# Reading mutations in an antibody Fv against a HicB family antitoxin

The target is a type II toxin-antitoxin system HicB family antitoxin from Rossellomorea marisflavi.

Target sequence: MSSVIYKYYAVIEEEQEEDGSSAFIVSFPDLDNVFTDGDTLEEAVKHAWEVLVSMLWICEEDGTPFSPPSPVSTLKDRLKEGDSLVLIEVDTDKDGLE

Starting Fv, numbered sequentially along each chain: VH: EVQLQESGPSLVKPSQTLSLTCSVTGDSKTRNHWSWIRKFPGNKLEYMGYISYTDDEYYHPSLKSRISITRDTSKNQHYLQLSSVTTEDTATYYCANMFLRYWGEGTLVTVSA VL: DIVLTQSPATLSVTPGDSVSLSCRASQSVLRMLHWYQQKSHESPRLLIKYSKIRASGIPSRFSGSGSGTDFTLSINSVETEDFGMYFCQQALFGQSTFGGGTKLEIK

Predicted starting complex, target first:
């Protein structure tokens, strides 16, 4: 039975821009080609949600397999000091493309 | 301040391998995403591919058999190799960083007999 | 694969005119669409990110709109420095594609 609700951890790293402002870089440890950014942490989380739901919806429609989410315990060794680990929940039936 | 600079030959003969270097300065973050883009005569842009900070690679499907992007973190450099070039590979080549926010100046590469 | 179609290919205008440039995606990309400007002999410059958000330092005469498949870049009162190429780019995955571009030129 397929789940239409997915929960993936995003890793968010803060990067200092030249003008002293911040950029927040988002990657998904379990999804190699899914990443984005934001000018604030709140924007980065919103963009993380948008890119995740879009990617997973397309994979469902195309029949393209994707990695299942890793338990948080397996991700901690891959974090650097200062990283944020954020759980992103998406529903491809409710929030998907179209 | 982040700066990118392309270097390499401006003229390459058909069937040879095009090799370019991108040198990055001013970047203090370890999670970088290094991209190559080219612009053809006629002002068409092509995203060629990237290599990530975890050495994950993506290549445009039309180039996948001929392209390699690699990096050397000790030098803050990343490299493009495009094999078996033809005159259709004549373009201005750009390196870019982190979601195409920082671009190099570009280098024109002409493929000519 | 997602295909981006930009129209028109060329737009000839007089400074002071207001214009709109179109980008259409073959599949929905939600708001994951960026706009770039490239003037002659320069590198591309990010103008609008995520459909609607002006990049740092971009004048307010530039604005973006749209979501899903149909996106518009608007330039209100074109200035002489605005002439050049304009590209849309989908950023849905780390795999990126560009539209074919619109050339904005002086009439």
């Amino acid at each position: 039975m397929s789940s239409v609700i997915y929960k993936y951890y995003a890793v968010i790293e803060e990067e200092q821009e030249e003008d002293g402002s911040s950029a927040f870089i988002v990657s998904f440890p379990d999804l190699d080609n899914v990443f984005t950014d934001g000018d604030t942490l709140e924007e980065a989380v919103k963009h993380a949600w948008e890119v995740l739901v879009s990617m997973l919806w397309i994979c469902e429609e195309d029949g393209t397999p994707f990695s299942p989410p890793s338990p948080v315990s397996t991700l901690k060794d891959r974090l650097k000091e200062g990283d944020s680990l954020v759980l992103i929940e998406v529903d491809t039936d409710k929030d998907g493309l179209e | 301040e982040v700066q990118l600079q392309e270097s390499g030959p401006s003229l390459v003969k058909p069937s040879q391998t095009l090799s370019l270097t991108c040198s990055v300065t001013g970047d203090s973050k370890t999670r970088n995403h290094w991209s190559w883009i080219r612009k053809f005569p006629g002002n068409k842009l092509e995203y060629m591919g990237y290599i990530s900070y975890t050495d994950d690679e993506y290549y445009h499907p039309s180039l996948k058999s001929r392209i390699s992007i690699t990096r050397d973190t000790s030098k803050n450099q990343h490299y493009l190799q495009l094999s078996s070039v033809t005159t259709e590979d004549t373009a201005t080549y750009y390196c870019a960083n982190m979601f195409l926010r920082y671009w190099g100046e570009g280098t024109l590469v002409t493929v000519s007999a | 694969d997602i295909v981006l179609t930009q129209s028109p290919a060329t737009l000839s205008v007089t400074p002071g005119d207001s214009v709109s440039l179109s980008c259409r995606a073959s599949q929905s990309v939600l708001r994951m669409l960026h706009w770039y400007q490239q003037k002659s002999h320069e590198s591309p410059r990010l103008l609008i990110k995520y459909s609607k958000i002006r990049a740092s330092g971009i004048p307010s005469r530039f604005s973006g709109s749209g979501s899903g498949t149909d996106f518009t870049l608007s330039i209100n009162s074109v200035e002489t420095e605005d002439f050049g190429m304009y590209f849309c780019q989908q950023a849905l995955f780390g795999q990126s594609t560009f539209g074919g571009g619109t050339k904005l030129e002086i009439k």

Nothing here was measured: all structures and outcomes are computed predictions.

## Step 1: VH N32G + VL L30F + VL S96R

Together, VH N32G + VL L30F + VL S96R ranked higher than the start and gave the new working design. In CDR-L3, VL R96 reached target F35, whereas serine had held no lasting contact. In CDR-L1, VL F30 lay against target S54 as leucine had, and in CDR-H1, VH G32 only grazed target E15, replacing an asparagine with no stable partner.

The pose also shifted: VH H33 left target F35 to hydrogen-bond with target E13, and VH Y53 engaged target K80 and D83. With so much changing at once, no single mutation could be credited.

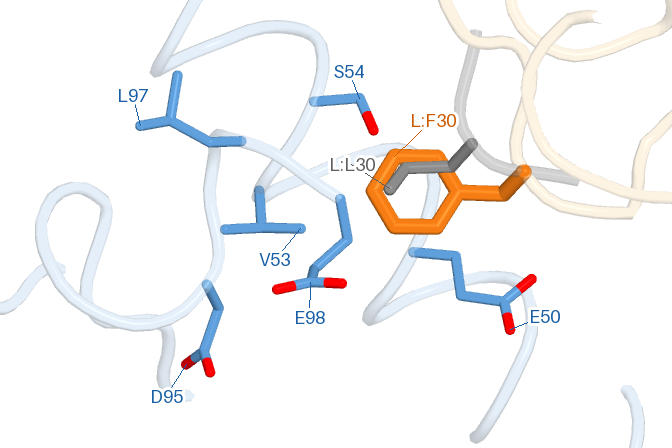
VL L30F near target E50, V53 and S54, with the old side chain gray, the new one orange and target residues blue. Here and below, any dashes link polar atoms that lie close in one sampled model; a bond that most other predictions lack is treated as absent in the text.

## Step 2: VL M32Y

VL M32Y, in CDR-L1, underperformed in silico and was dropped. Methionine had only brushed target H47 and E50, while tyrosine packed against E50 and V51. The closer contact did not explain the decline, though a large ring may have been awkward beside this helix.

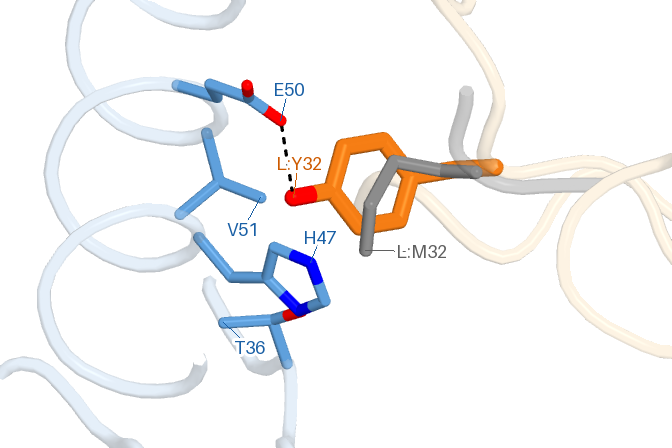
VL M32Y with target T36, H47, E50 and V51.

## Step 3: VH Y53R

With VH Y53R, in CDR-H2, predicted binding was stronger, and the mutation joined the working design. Tyrosine had rested on target E13 and K80 and hydrogen-bonded to D83. Arginine preserved the packing and formed salt bridges with E13 and D83. Its positive charge suited this acidic patch, and the new polar contact with E13 plausibly contributed.

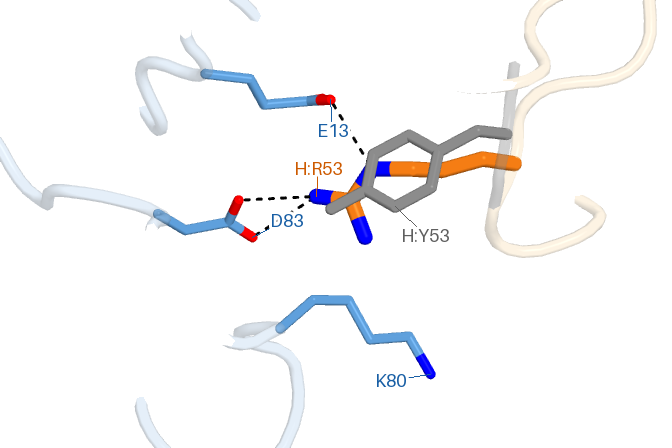
VH Y53R with target E13, K80 and D83.

## Step 4: VL R31Y

The calculation disfavored VL R31Y, so arginine stayed. This CDR-L1 residue had formed a salt bridge with target E50, despite lying near the positive target K46. Tyrosine found no lasting partner. Removing the repulsion apparently did not make up for losing the attraction.

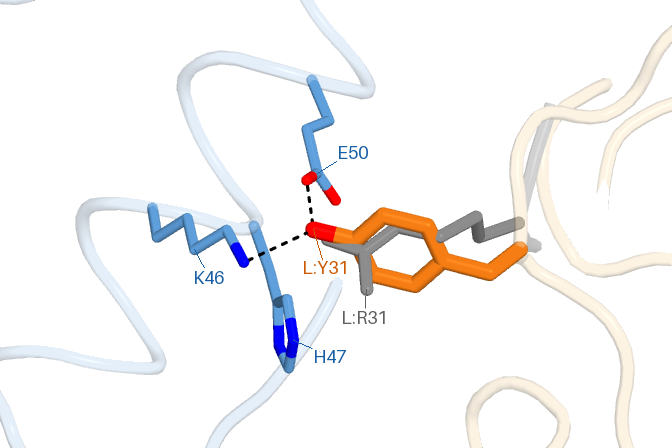
VL R31Y with target K46, H47 and E50.

## Step 5: VL M32H

VL M32H outperformed the working design in silico and was carried forward. Methionine, by now lying against target E50 and V51, gave way to a histidine that packed on H47 and E50 and hydrogen-bonded to E50. Nearby, VL F30 moved from target S54 to E50. The compact, polar ring probably offered a fit and a hydrogen bond that neither methionine nor the larger tyrosine had achieved.

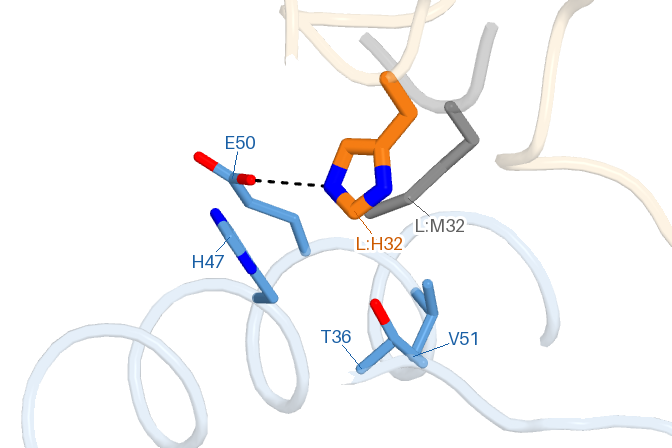
VL M32H with target T36, H47, E50 and V51.

## Step 6: VL F93V

VL F93V, in CDR-L3, made the Fv more likely to bind, by the model, and was kept. Phenylalanine had been packing only on target I58, whereas valine met S54, M55 and I58. VL R96 also gained a hydrogen bond to the backbone of target N33. The smaller, branched side chain may have let the loop settle closer to the target helix.

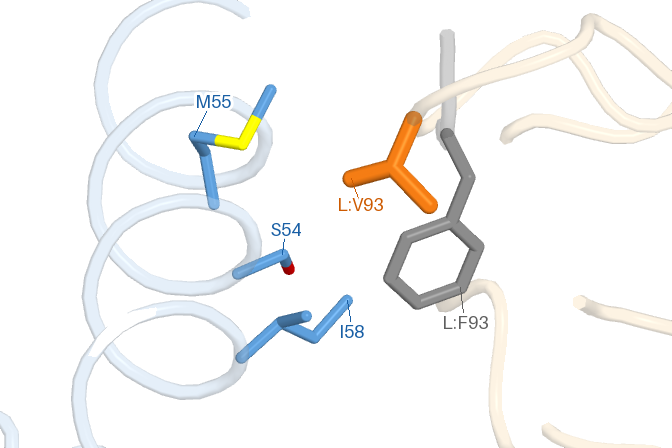
VL F93V with target S54, M55 and I58.

## Step 7: VL H32K

Predicted binding was far weaker with VL H32K, and histidine was retained. Lysine turned the hydrogen bond to target E50 into a salt bridge and packed on H47 and V51, but VL L92 lost its contact with E50. The new charge pair made the size of the drop hard to explain. Perhaps this site suited a compact ring better than a flexible, charged chain that is costly to remove from water.

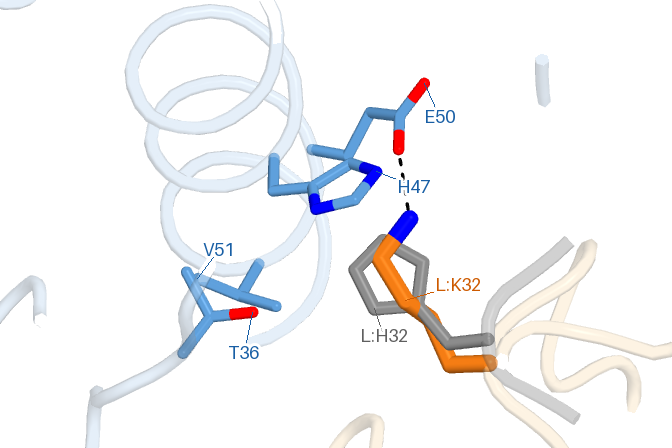
VL H32K with target T36, H47, E50 and V51.

## Step 8: VL G94N

VL G94N, in CDR-L3, ranked about level with the working design and was not adopted. Glycine had hydrogen-bonded through its backbone to target N33, and asparagine bonded to the N33 backbone. Contacts of VH H33 and VH Y50 rearranged, but the surviving link to N33 may have been what kept the result unchanged.

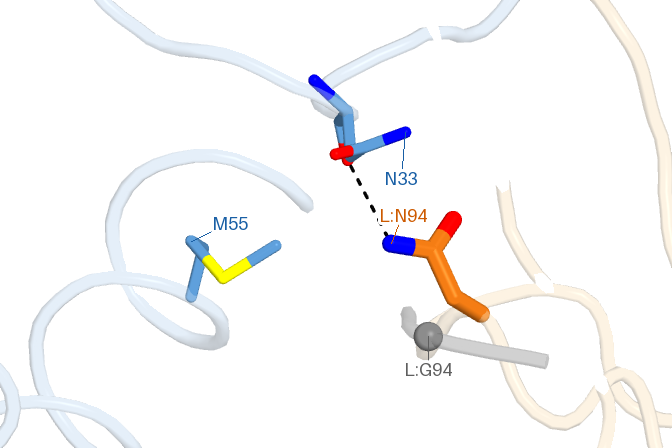
VL G94N with target N33 and M55.

## Step 9: VL G94A

VL G94A ranked lower and was discarded. Alanine lost glycine's hydrogen bond and scarcely reached target N33, while VH D56 came close to the like-charged target D32. Since the larger asparagine had been tolerated, size alone was an unlikely cause. The missing bond, or a changed loop conformation, fitted better.

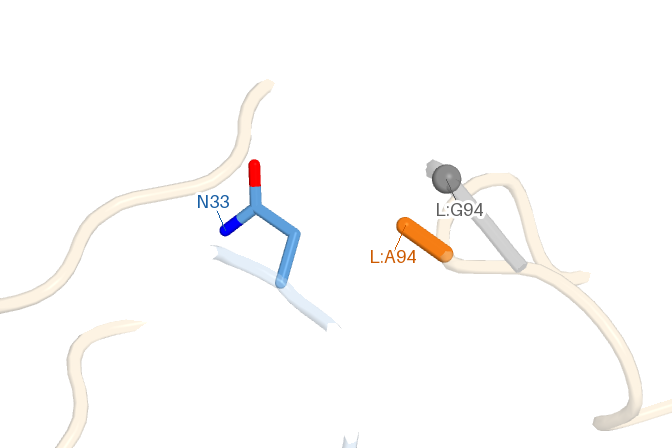
VL G94A with target N33.

## Step 10: VL Y50P

VL Y50P, in CDR-L2, was strongly disfavored by the calculation and was not kept. Tyrosine had packed on target H47 and hydrogen-bonded to T36 and D37, including the D37 backbone. Proline retained only a glancing contact with H47. It removed both ring and hydroxyl and also constrained the backbone, so this step could not separate those effects.

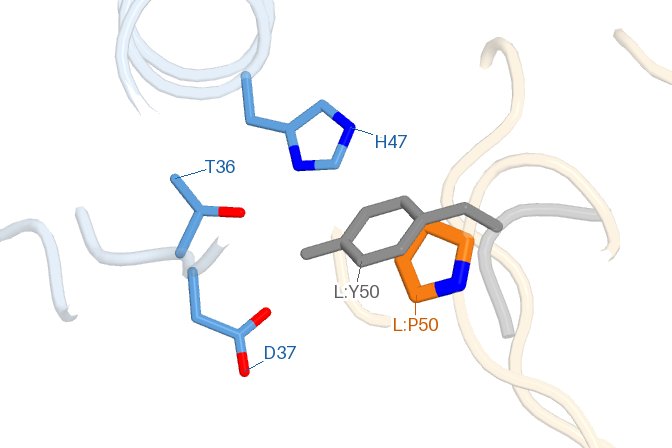
VL Y50P with target T36, D37 and H47.

## Step 11: VL F30Y

VL F30Y left predicted binding essentially unchanged, and phenylalanine remained. Both rings packed against target W49 and E50. The added hydroxyl reached the backbone of target D95, while VH Y50 lost contacts with target N33. The extra hydrogen bond brought no net benefit, suggesting that either ring served here.

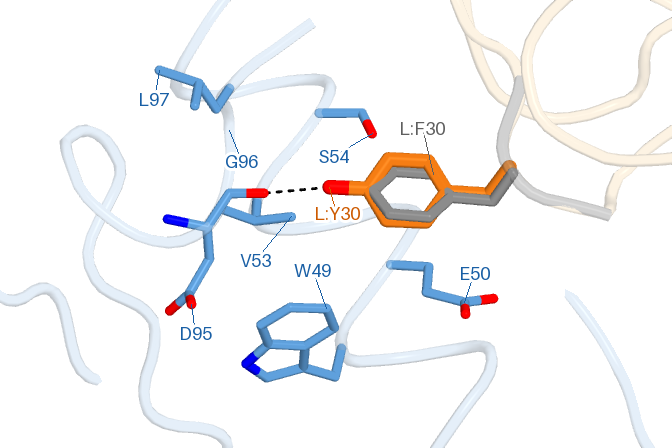
VL F30Y with target W49, E50 and D95.

## Step 12: VL G94L

With VL G94L the Fv was much less likely to bind, by the model, so glycine stayed. Leucine packed on target N33 and M55 but gave up the hydrogen bond to N33. Further away, VH H33 lost its bond to target E13 and VH R53 its salt bridge to target D83. Like alanine, leucine failed to preserve the polar link, and its bulk may have disturbed the wider interface too.

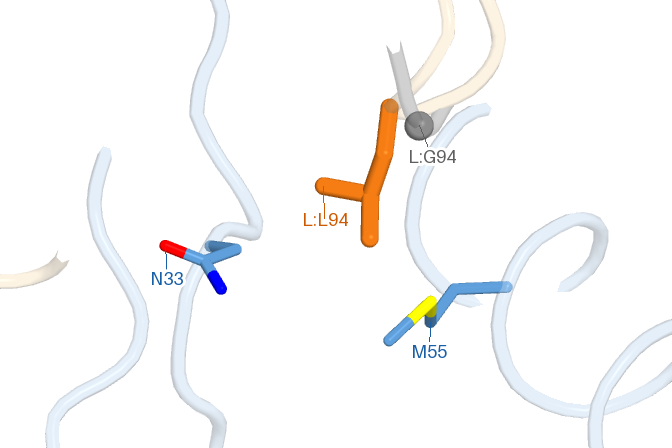
VL G94L with target N33 and M55.

## Step 13: VL Y50F

VL Y50F performed about equally in silico, and the working design kept tyrosine. Phenylalanine lost the hydrogen bonds to target T36 and D37 but packed on D37 and H47, and VL H32 picked up a bond to T36. Set beside proline, this suggested that the aromatic ring mattered more than the hydroxyl, whose loss the nearby histidine may have partly covered.

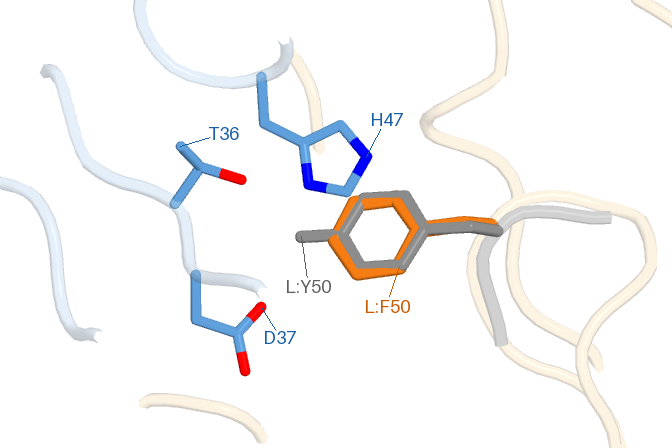
VL Y50F with target T36, D37 and H47.

## Step 14: VH R53N

The calculation was indifferent to VH R53N, which was not carried forward. Asparagine gave up the salt bridges to target E13 and D83, but hydrogen-bonded to E13 and still packed on K80. This refined the reading of step 3: a positive charge seemed unnecessary. What arginine and asparagine shared, and tyrosine lacked, was a polar bond to E13.

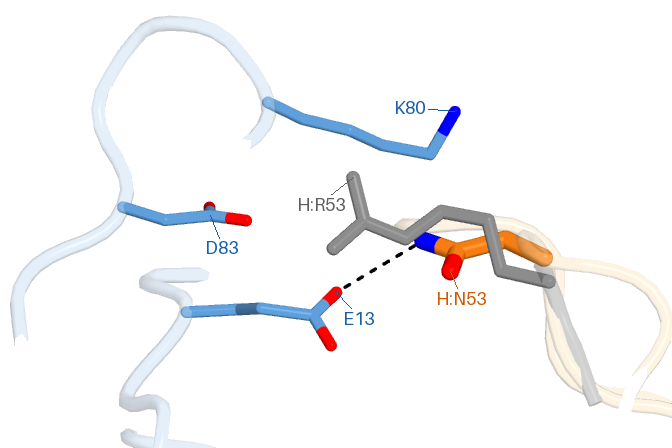
VH R53N with target E13, K80 and D83.

## Step 15: VH Y50K

VH Y50K, in CDR-H2, weakened predicted binding and was set aside. Tyrosine had packed on target N33 and F35 and hydrogen-bonded to the N33 backbone. Lysine kept only the F35 contact, and VH R101 lost its salt bridge to target D37. A charged, flexible chain was probably a poor substitute for a ring against these uncharged residues.

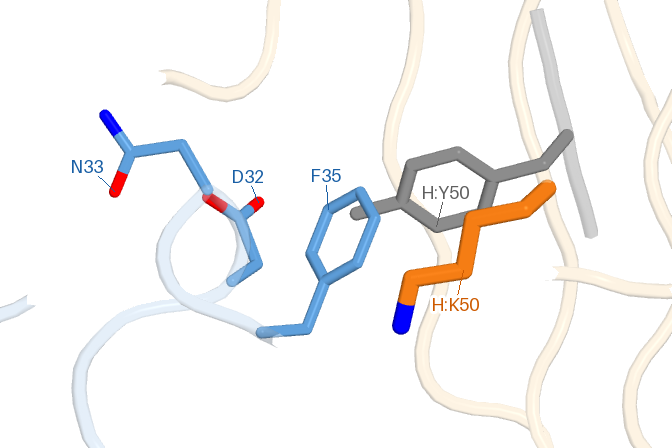
VH Y50K with target D32, N33 and F35.

## Step 16: VL Q27M

VL Q27M, in CDR-L1, ranked neither higher nor lower, so glutamine stayed. It had only skimmed target I58, whereas methionine packed on W57 and I58. Meanwhile VH Y50 lost contacts with target N33. The added hydrophobic contact may have been offset, or too peripheral to matter.

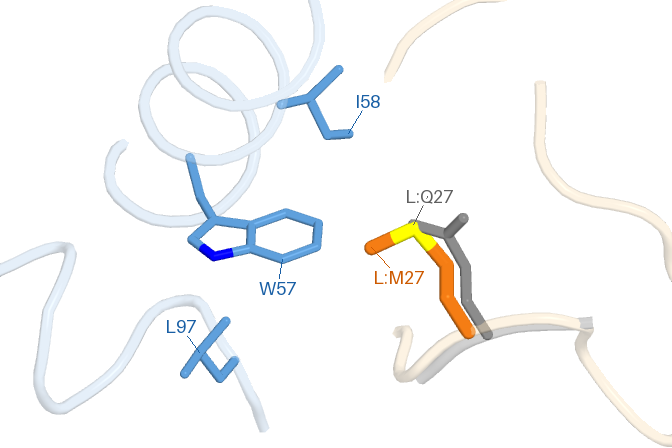
VL Q27M with target W57, I58 and L97.

## Step 17: VH Y58F

VH Y58F, in CDR-H2, made no real difference to predicted binding and was not adopted. Both rings packed on target N33. The hydroxyl had made no hydrogen bond to the target, which likely explains why it was dispensable.

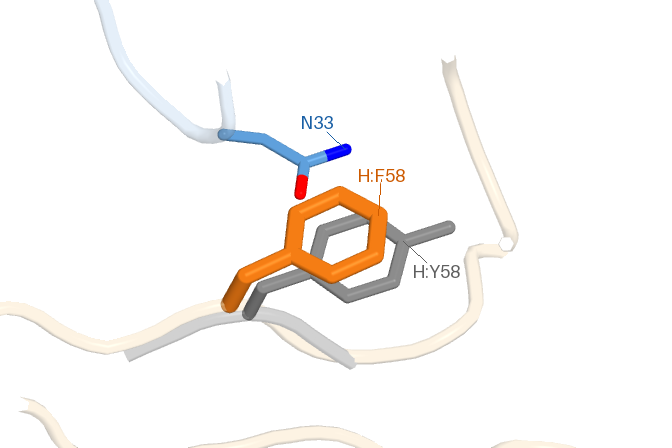
VH Y58F with target N33.

## What this target wants from a binder

The best design was the one reached at step 6, carrying VH N32G + VH Y53R + VL L30F + VL M32H + VL F93V + VL S96R. It ranked far higher than the start, and its interface was predicted with confidence.

Final sequence: VH: EVQLQESGPSLVKPSQTLSLTCSVTGDSKTRGHWSWIRKFPGNKLEYMGYISRTDDEYYHPSLKSRISITRDTSKNQHYLQLSSVTTEDTATYYCANMFLRYWGEGTLVTVSA VL: DIVLTQSPATLSVTPGDSVSLSCRASQSVFRHLHWYQQKSHESPRLLIKYSKIRASGIPSRFSGSGSGTDFTLSINSVETEDFGMYFCQQALVGQRTFGGGTKLEIK

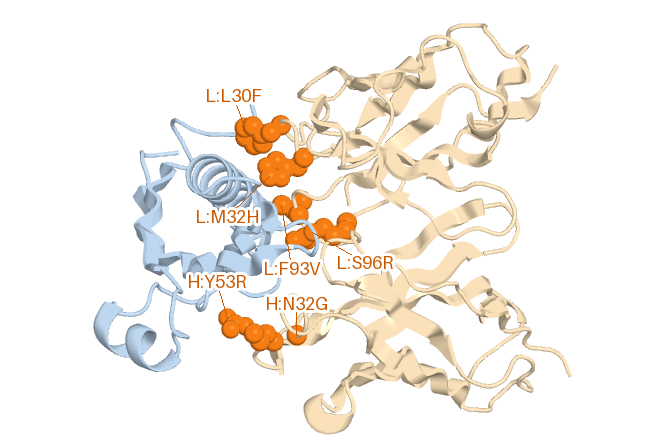
The whole final complex, with the target pale blue, the binder pale orange and side chains that differ from the start as orange spheres.

Along the target helix from H47 to I58, the predictions favored well-fitted side chains over sheer bulk: histidine at VL 32 against target H47 and E50, and valine at VL 93 against target S54, M55 and I58. Arginine was preferred to tyrosine at VL 31, and either phenylalanine or tyrosine served at VL 30.

Around target N33 to D37, they favored an aromatic ring at VL 50, tyrosine at VH 50, and glycine or asparagine at VL 94 to keep a hydrogen bond with target N33. At VH 53, they favored a polar partner for target E13, either arginine or asparagine.

VH F99 covered target I25 and F35 to D37, while VH R101 and VL K49 paired with target D37 and D39, respectively. These positions were never varied, and VL R96, on target N33 and F35, was never tested alone, so their importance was inferred only from contacts.

The changes to avoid, by these predictions, were above all lysine at VL 32, proline at VL 50 and leucine at VL 94, followed by tyrosine at VL 31 or VL 32, alanine at VL 94 and lysine at VH 50. Although the target is acidic, added positive charge was not reliably favored, and neither was extra packing.